# Nanobody changes against a DUF493 domain-containing protein

The target was a DUF493 domain-containing protein from Bacteroidota.

Target sequence: MAPSKIPSSDNQEWWDDFKNLLEDQYDFPSLYLFKFIAPKEQMADLKEVFIGNDINVKASSKGKYQSVTSRILVDSSQEIIDIYQRAGSIEGVISL

Starting nanobody, numbered sequentially rather than by an antibody scheme: QVQLQESGGGLVQAGGSLRLSCAASGNSYVIIGMGWYRQAPGKEREFVAGILVEDIDYADSVKGRFTISRDNAKNTVYLQMNSLKPEDTAVYYCAAEYDELDGLYWGQGTQVTVSS

In silico complex, binder last:
Amino acid sequence: MAPSKIPSSDNQEWWDDFKNLLEDQYDFPSLYLFKFIAPKEQMADLKEVFIGNDINVKASSKGKYQSVTSRILVDSSQEIIDIYQRAGSIEGVISL
Amino acid sequence: QVQLQESGGGLVQAGGSLRLSCAASGNSYVIIGMGWYRQAPGKEREFVAGILVEDIDYADSVKGRFTISRDNAKNTVYLQMNSLKPEDTAVYYCAAEYDELDGLYWGQGTQVTVSS
């Protein structure tokens, strides 16, 4: 999947559609793979979104960007949405 | 396993235009960057244009004449080449950078020949 911007939390219709998609595709609890990329300056904030969970961090070839990968056992679609919205509040974070 | 397929090369007169395409397939790794390099006979491969995450960059020699774009749904990058010059003659290579992999991955190249 190609990188995409995370919509504003104010975009109610988009998030309602995403929630419906998640509930159609997952039986909770389920393992969900989160993957985000951001400029390296934003990584401290991005890593805080995943406190308490294992993460893997990889730098891009030129070092300007770093990605965070975390596989989390989530109890609901809302937990996934909460994580996306927290990550999306950080300037420059892109969903992978 | 990584496969990059270029297309759109050919012979064109100076001042003309060509559009190159490159589609990535063959794996589930996430692409974070795609771009174009070129190599003329007897010269080193040189950067032409690229998209890394949201950043777009061009070599100075092509700014204003070439435009890179992508179709995220198709994992495809395009290079629109306008106002072509004989010095643009080269084999053009697509390159991709993947999140989970180190380095650049390359297509087999497509020939662009600009005649005077």
């Amino acid at each position: 999947m190609a990188p995409s911007k995370i919509p504003s939390s104010d975009n109610q219709e988009w998030w309602d559609d995403f929630k419906n998609l998640l509930e159609d595709q997952y039986d909770f609890p389920s393992l969900y793979l989160f993957k985000f990329i951001a400029p390296k300056e934003q990584m401290a904030d991005l890593k805080e979104v995943f406190i308490g969970n294992d993460i893997n961090v990889k730098a891009s070839s030129k070092g300007k960007y770093q990605s965070v990968t975390s596989r989390i056992l989530v109890d609901s679609s809302q937990e996934i949405i909460d994580i996306y919205q927290r990550a999306g509040s950080i300037e420059g974070v892109i969903s992978l | 396993q990584v496969q990059l397929q270029e297309s759109g090369g050919g012979l064109v007169q100076a001042g003309g235009s060509l559009r190159l395409s490159c589609a990535a397939s063959g794996n589930s790794y996430v692409i974070i960057g795609m771009g174009w390099y070129r190599q003329a006979p007897g010269k080193e491969r040189e950067f032409v244009a690229g998209i890394l995450v949201e950043d777009i960059d061009y070599a100075d020699s092509v700014k204003g004449r070439f435009t890179i774009s992508r179709d995220n749904a198709k994992n495809t990058v395009y290079l629109q080449m306008n106002s072509l010059k004989p010095e643009d003659t080269a084999v053009y290579y697509c390159a991709a950078e993947y999140d989970e992999l180190d380095g650049l991955y390359w297509g087999q190249g497509t020939q662009v020949t600009v005649s005077s």

All structures and binding outcomes here are computed predictions, with no affinity measurements behind them.

## Val30→Phe

Val30→Phe, in CDR1 of the binder, was predicted to boost binding over the starting design. Valine had rested against target Leu96, and the larger phenylalanine kept that contact while also reaching target Lys35. Elsewhere, binder Leu52 gained a contact with target Lys62. Either the local packing or this adjustment in CDR2 may have helped. The candidate became the reference, the best design so far and the basis for further changes.

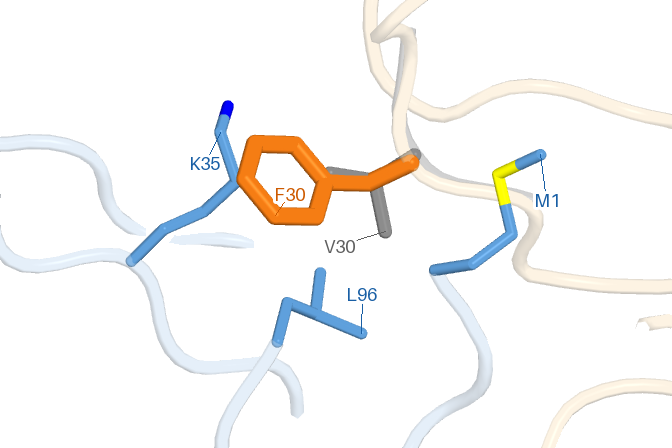
Val30→Phe beside target Met1, Lys35 and Leu96, with the old side chain in gray, the new one in orange and target residues in blue. Only one of the repeated predictions is pictured each time, with dashes for its possible hydrogen bonds; a bond that most other predictions lack is treated as absent in the text.

## Glu54→Pro/Asp55→Phe

The CDR2 pair Glu54→Pro/Asp55→Phe was predicted to be very harmful. In the reference, Glu54 formed a salt bridge with target Lys5 and touched target Ile94, while Asp55 paired with target Lys64 and hydrogen-bonded to target Tyr65. The candidate lacked both carboxylates and could not be placed on the target with confidence. Proline may also have constrained the loop, but the two effects could not be separated. Neither change was kept.

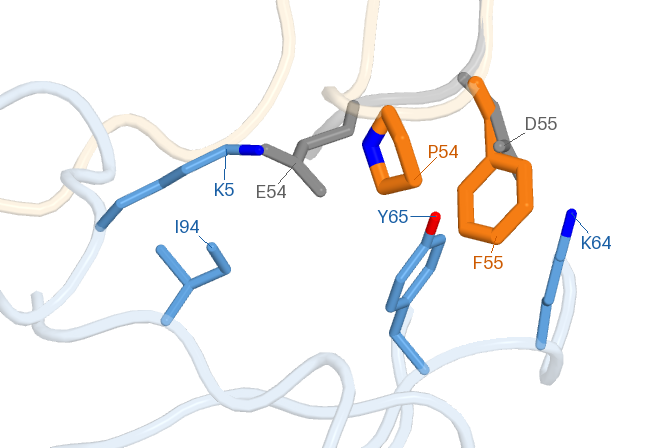
Glu54→Pro/Asp55→Phe laid onto the reference pose, with target Lys5, Lys64, Tyr65 and Ile94.

## Leu52→Trp

Predicted binding stayed about level with Leu52→Trp in CDR2. Leucine had lain against target Lys62 and Tyr65, whereas tryptophan, despite its size, kept only Lys62. In CDR3, the backbone of binder Tyr98 gained a hydrogen bond to target Lys58 as binder Asp102 lost its salt bridge to that lysine. These gains and losses may have canceled, and the reference kept leucine.

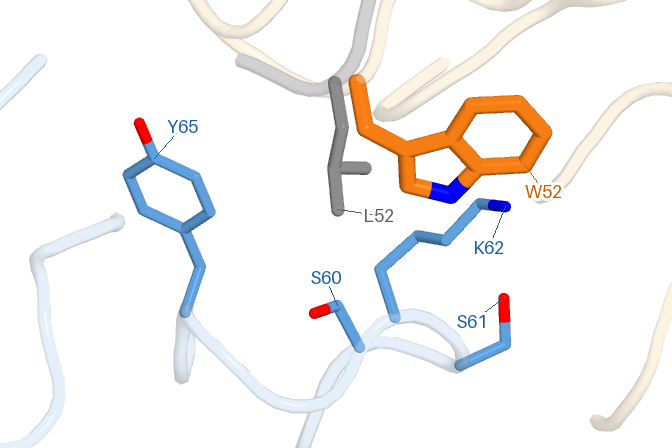
Leu52→Trp with target Ser60, Ser61, Lys62 and Tyr65.

## Glu97→Ser

In CDR3, Glu97→Ser was predicted to diminish binding sharply. The glutamate had sat against Ser61 in a target loop, hydrogen-bonding to both its backbone and its side chain. With serine, no reliable binding pose emerged. A short, neutral hydroxyl probably could not replace a carboxylate that reached far enough to accept both bonds. Glu97 stayed.

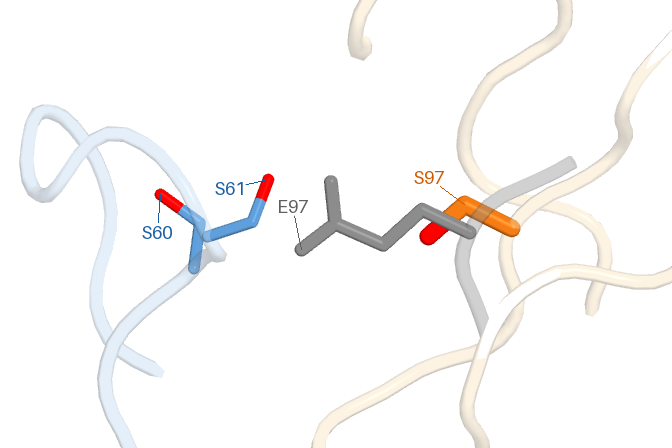
Glu97→Ser next to target Ser60 and Ser61.

## Asn27→Asp

The CDR1 change Asn27→Asp was predicted to be harmless but brought no gain. Asparagine had only grazed target Met1, and aspartate made no consistent contact with the target. At this edge of the interface, the added negative charge apparently had no partner. The reference was unchanged.

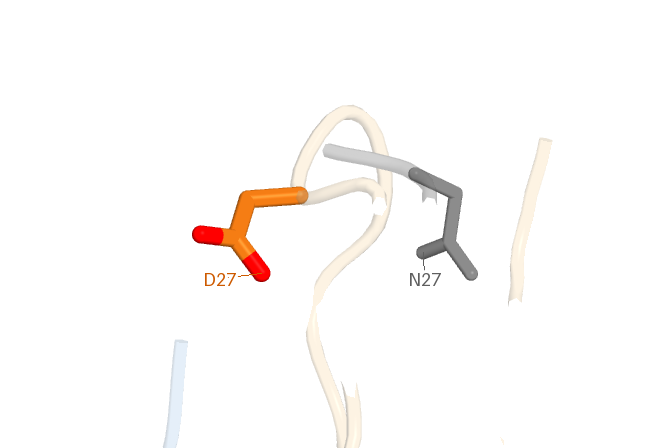
Asn27→Asp, with no target residue near enough to be drawn.

## Glu97→Leu

A large loss of binding was predicted for Glu97→Leu in CDR3. Leucine retains much of the bulk of glutamate, but its side chain cannot form the hydrogen bonds that Glu97 made to target Ser61. The candidate had no dependable pose, suggesting that filling the space beside this polar loop was not enough. It was dropped.

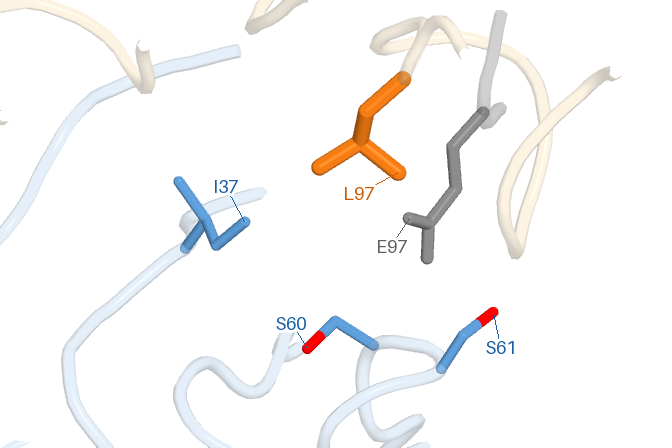
Glu97→Leu with target Ile37, Ser60 and Ser61.

## Glu100→Pro

Glu100→Pro, also in CDR3, was predicted to be severely harmful. The glutamate had only brushed target Lys35 and Lys58, so its contacts did not explain why the complex became uncertain. Proline restricts the backbone and removes an amide hydrogen, which may have disturbed its neighbors: binder Asp99 and Leu101 both used their backbones to hydrogen-bond to target Lys58. The reference kept Glu100.

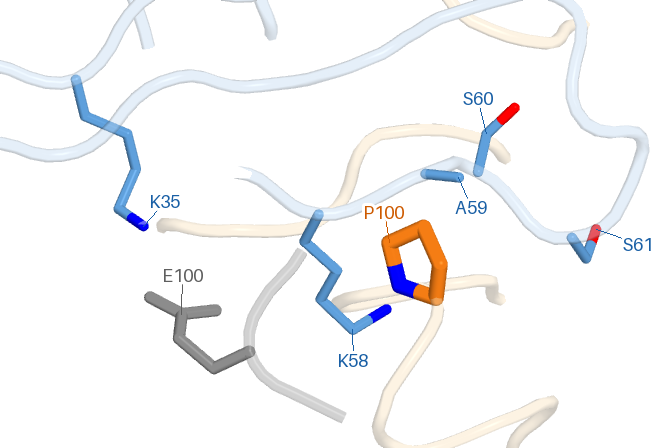
Glu100→Pro laid onto the reference pose, with target Lys35, Lys58, Ala59, Ser60 and Ser61.

## Asp55→Ser/Glu97→Asp

Together, Asp55→Ser/Glu97→Asp were predicted to diminish binding greatly. Serine in CDR2 removed the charge that had paired with target Lys64. Aspartate in CDR3 preserved the charge facing target Ser61 but shortened its reach by one carbon. No convincing pose was found, and either change, or both, could have been responsible. Both were discarded.

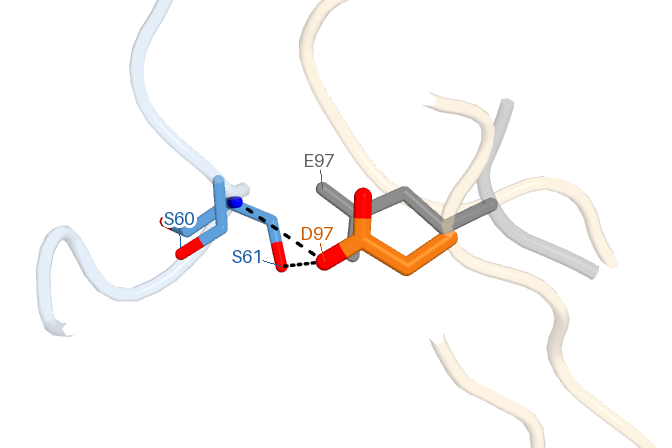
The Glu97→Asp change beside target Ser60 and Ser61.

## Glu97→Tyr

With Glu97→Tyr, predicted binding fell steeply. The reference's hydrogen bonds to target Ser61 gave way to a complex that could not be modelled confidently. Tyrosine can hydrogen-bond, but its neutral hydroxyl sits at the end of a bulky ring, probably a poor match for a site that suited a flexible carboxylate. Glutamate was again retained.

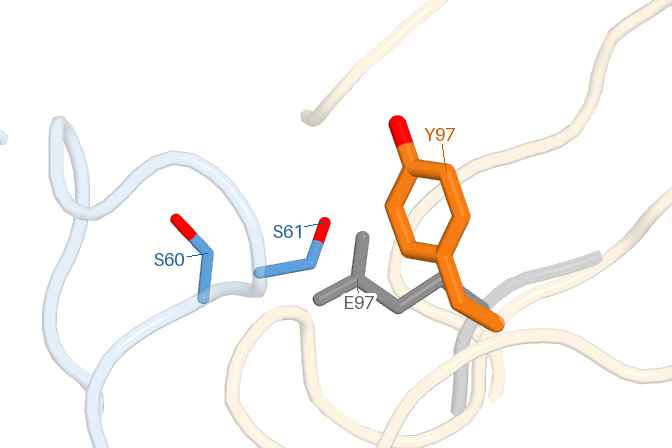
Glu97→Tyr laid onto the reference pose, with target Ser60 and Ser61.

## Val53→Met

Val53→Met in CDR2 was predicted to be very harmful. Valine had nestled against Ile37 and Tyr65, both on target strands, and the methionine candidate found no trustworthy pose. Since both side chains are nonpolar, shape was the likelier problem: methionine is longer and more flexible than the compact, branched valine. The change was not carried forward.

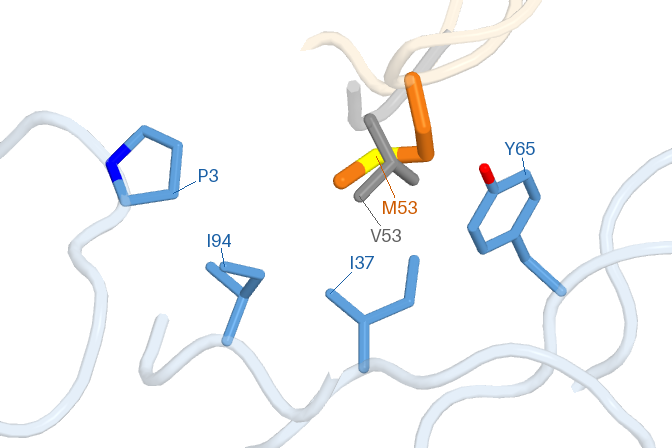
Val53→Met among target Pro3, Ile37, Tyr65 and Ile94.

## Leu52→Glu/Glu54→Val

The double change Leu52→Glu/Glu54→Val in CDR2 was predicted to be helpful. Glu52 kept leucine's contact with target Lys62, lost the one with Tyr65 and added a hydrogen bond to target Ser61. Val54 gave up the salt bridge to target Lys5 and only skimmed target Tyr65 and Ile94.

In effect, a negative charge moved along CDR2 toward the target's serine- and lysine-rich loop, where it may have been more useful. Neither change was tried alone, so the credit belonged to the pair. This candidate, which also carried Phe30, became the reference.

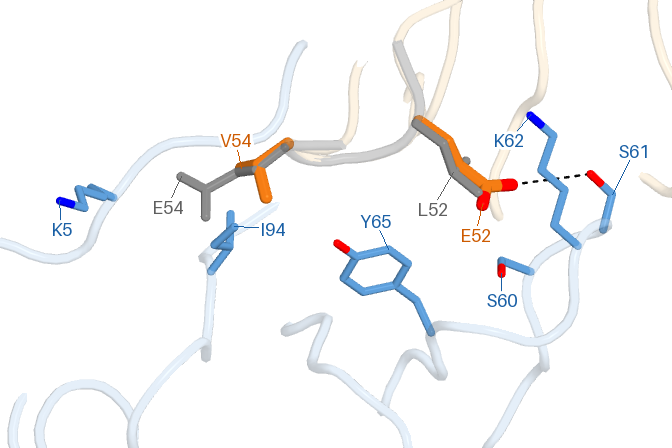
Leu52→Glu/Glu54→Val with target Lys5, Ser60, Ser61, Lys62, Tyr65 and Ile94.

## Phe30→Ser

Back in CDR1, Phe30→Ser was predicted to boost binding. In the current reference the ring touched target Met1, Lys35 and Leu96, and serine kept only Leu96. However, binder Glu100 gained a salt bridge with target Lys35, and binder framework residue Asn72 gained a hydrogen bond to the backbone of target Pro3. Binder Glu52 traded its hydrogen bond to target Ser61 for contact with Tyr65, while binder Asp57 lost a salt bridge to target Lys62.

Removing the ring may have freed target Lys35 to pair with an acid. Both a larger and a smaller residue had now been favored here, so the surrounding adjustments probably mattered more than size. The candidate became the reference, with Ser30, Glu52 and Val54.

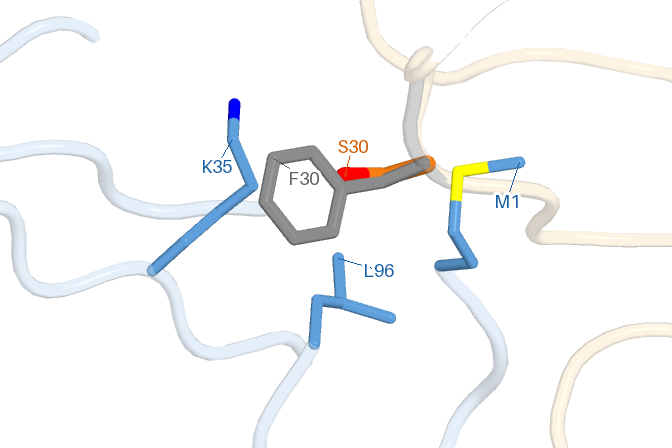
Phe30→Ser beside target Met1, Lys35 and Leu96.

## Tyr29→Gln

Tyr29→Gln in CDR1 was predicted to diminish binding. Both residues made only glancing contact with target Met1, so the contacts offered no explanation. The aromatic ring might have supported the shape of the binder's own loop. Tyr29 was kept.

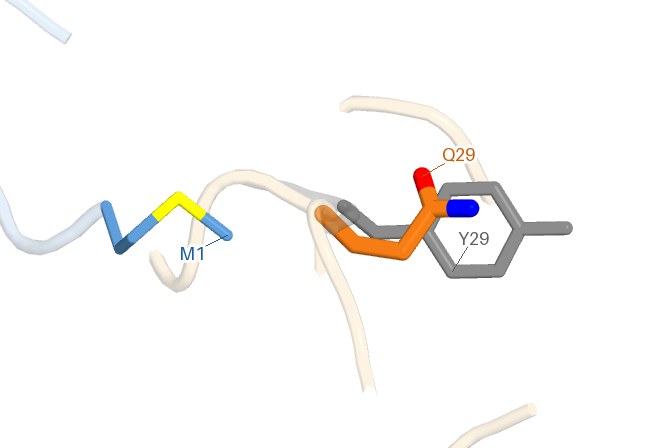
Tyr29→Gln near target Met1.

## Asp55→Asn

The CDR2 change Asp55→Asn was predicted to be highly harmful. Aspartate had lain against target Lys64 and Tyr65, forming a salt bridge with the first and a hydrogen bond with the second. Asparagine has nearly the same shape but no charge, and it left the binder without a reliable pose. This pointed to the negative charge as the key feature, and the reference kept Asp55.

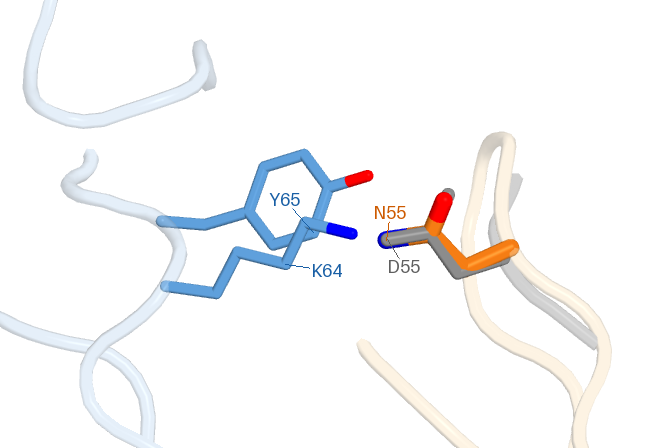
Asp55→Asn laid onto the reference pose, with target Lys64 and Tyr65.

## Asp102→Glu

Lengthening a CDR3 acid through Asp102→Glu was predicted to be harmless, leaving binding about the same. Aspartate had formed a salt bridge with target Lys58, which glutamate scarcely reached. As with Leu52→Trp, losing this bridge carried no clear net cost, perhaps because the CDR3 backbone also held that lysine. The reference stayed as it was.

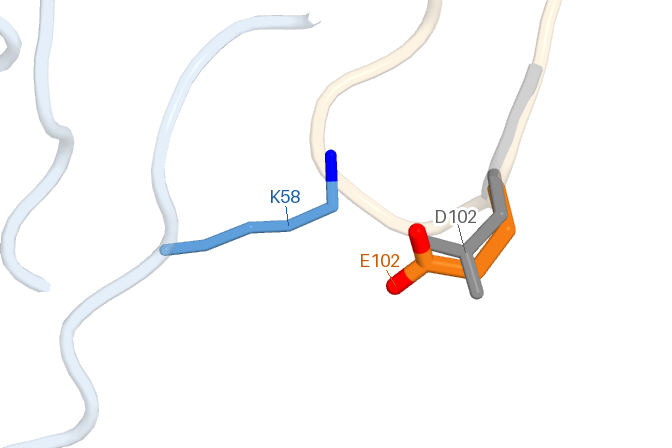
Asp102→Glu beside target Lys58.

## Val53→Trp

A steep drop in binding was predicted for Val53→Trp in CDR2. Valine had fitted against target Ile37 and Tyr65, whereas the tryptophan candidate could not be positioned with confidence. Taken with the methionine result, this suggested that the nonpolar patch had little room for a long or bulky side chain. Val53 remained.

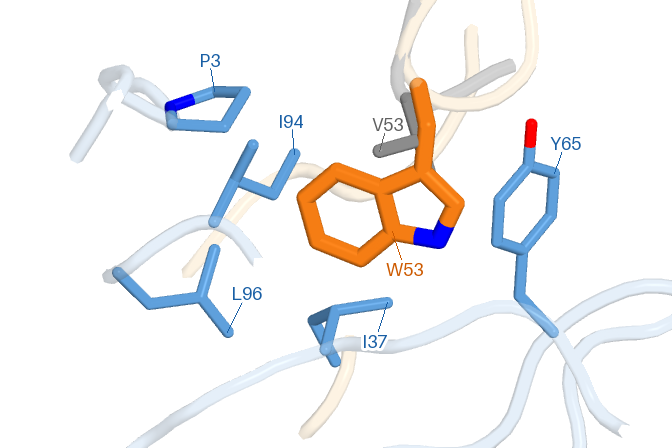
Val53→Trp among target Pro3, Ile37, Tyr65, Ile94 and Leu96.

## Val53→Ile/Glu97→Thr

Val53→Ile/Glu97→Thr, spanning CDR2 and CDR3, was predicted to be harmful. Isoleucine preserved the contacts with target Ile37 and Tyr65 and added Pro3, but threonine lost the hydrogen bonds to target Ser61 and hardly touched it. Binder Glu52 regained its hydrogen bond to that serine, binder Asp57 regained its salt bridge to target Lys62, and binder Ile32 lost contact with target Ser60.

The missing Glu97 bonds were a plausible cause, though neither change was isolated. The predicted loss was smaller than with earlier replacements of Glu97, possibly because Glu52, absent from those candidates, partly compensated. Neither change was adopted.

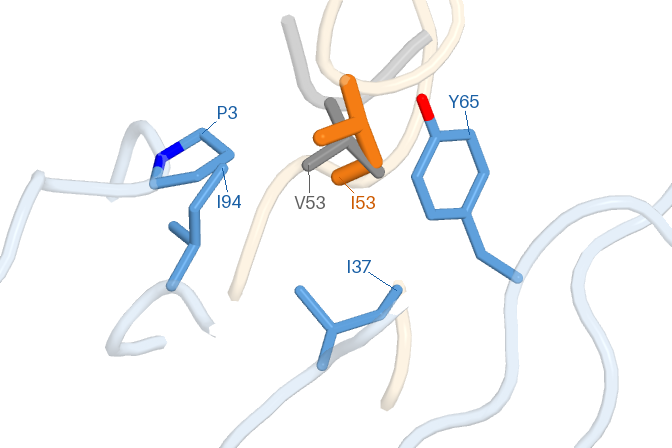
The Val53→Ile change with target Pro3, Ile37, Tyr65 and Ile94.

## Val30→Ser/Leu52→Glu/Glu54→Val

The best design overall was the reference established by Phe30→Ser, which differed from the start by Val30→Ser/Leu52→Glu/Glu54→Val. It was predicted to bind far better than the starting nanobody, although its interface was modelled with only moderate confidence.

Final sequence: QVQLQESGGGLVQAGGSLRLSCAASGNSYSIIGMGWYRQAPGKEREFVAGIEVVDIDYADSVKGRFTISRDNAKNTVYLQMNSLKPEDTAVYYCAAEYDELDGLYWGQGTQVTVSS

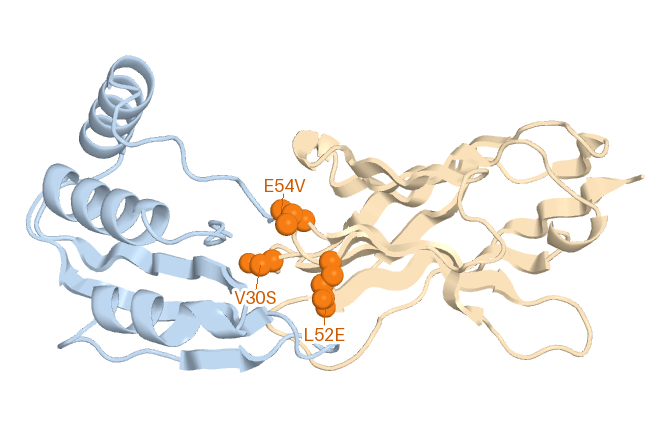
The whole final complex, with the target in pale blue, the binder in pale orange and the side chains that differ from the start as orange spheres.

## What the target wants from a binder

The predictions favored acidic side chains facing the target's lysines and serines, around a compact nonpolar contact. The clearest preferences were for aspartate at binder position 55, against target Lys64 and Tyr65, and glutamate at 97, hydrogen-bonded to target Ser61. Binder position 53 favored a small, branched nonpolar residue, as with valine against target Ile37 and Tyr65.

In the final model, binder Asp99 engaged target Lys35, Lys58, Ser67 and Leu96, and binder Ile32 covered target Ile37, Ser60 and Leu96, though neither position was varied. The favored additions were Glu52 together with Val54, and serine at 30, which came with a salt bridge from binder Glu100 to target Lys35. Binder positions 27 and 102 tolerated conservative changes without benefit.

The predictions argued against neutralizing binder Asp55, replacing Glu97, placing long or bulky residues at 53, introducing proline at 100, or exchanging Tyr29 for glutamine.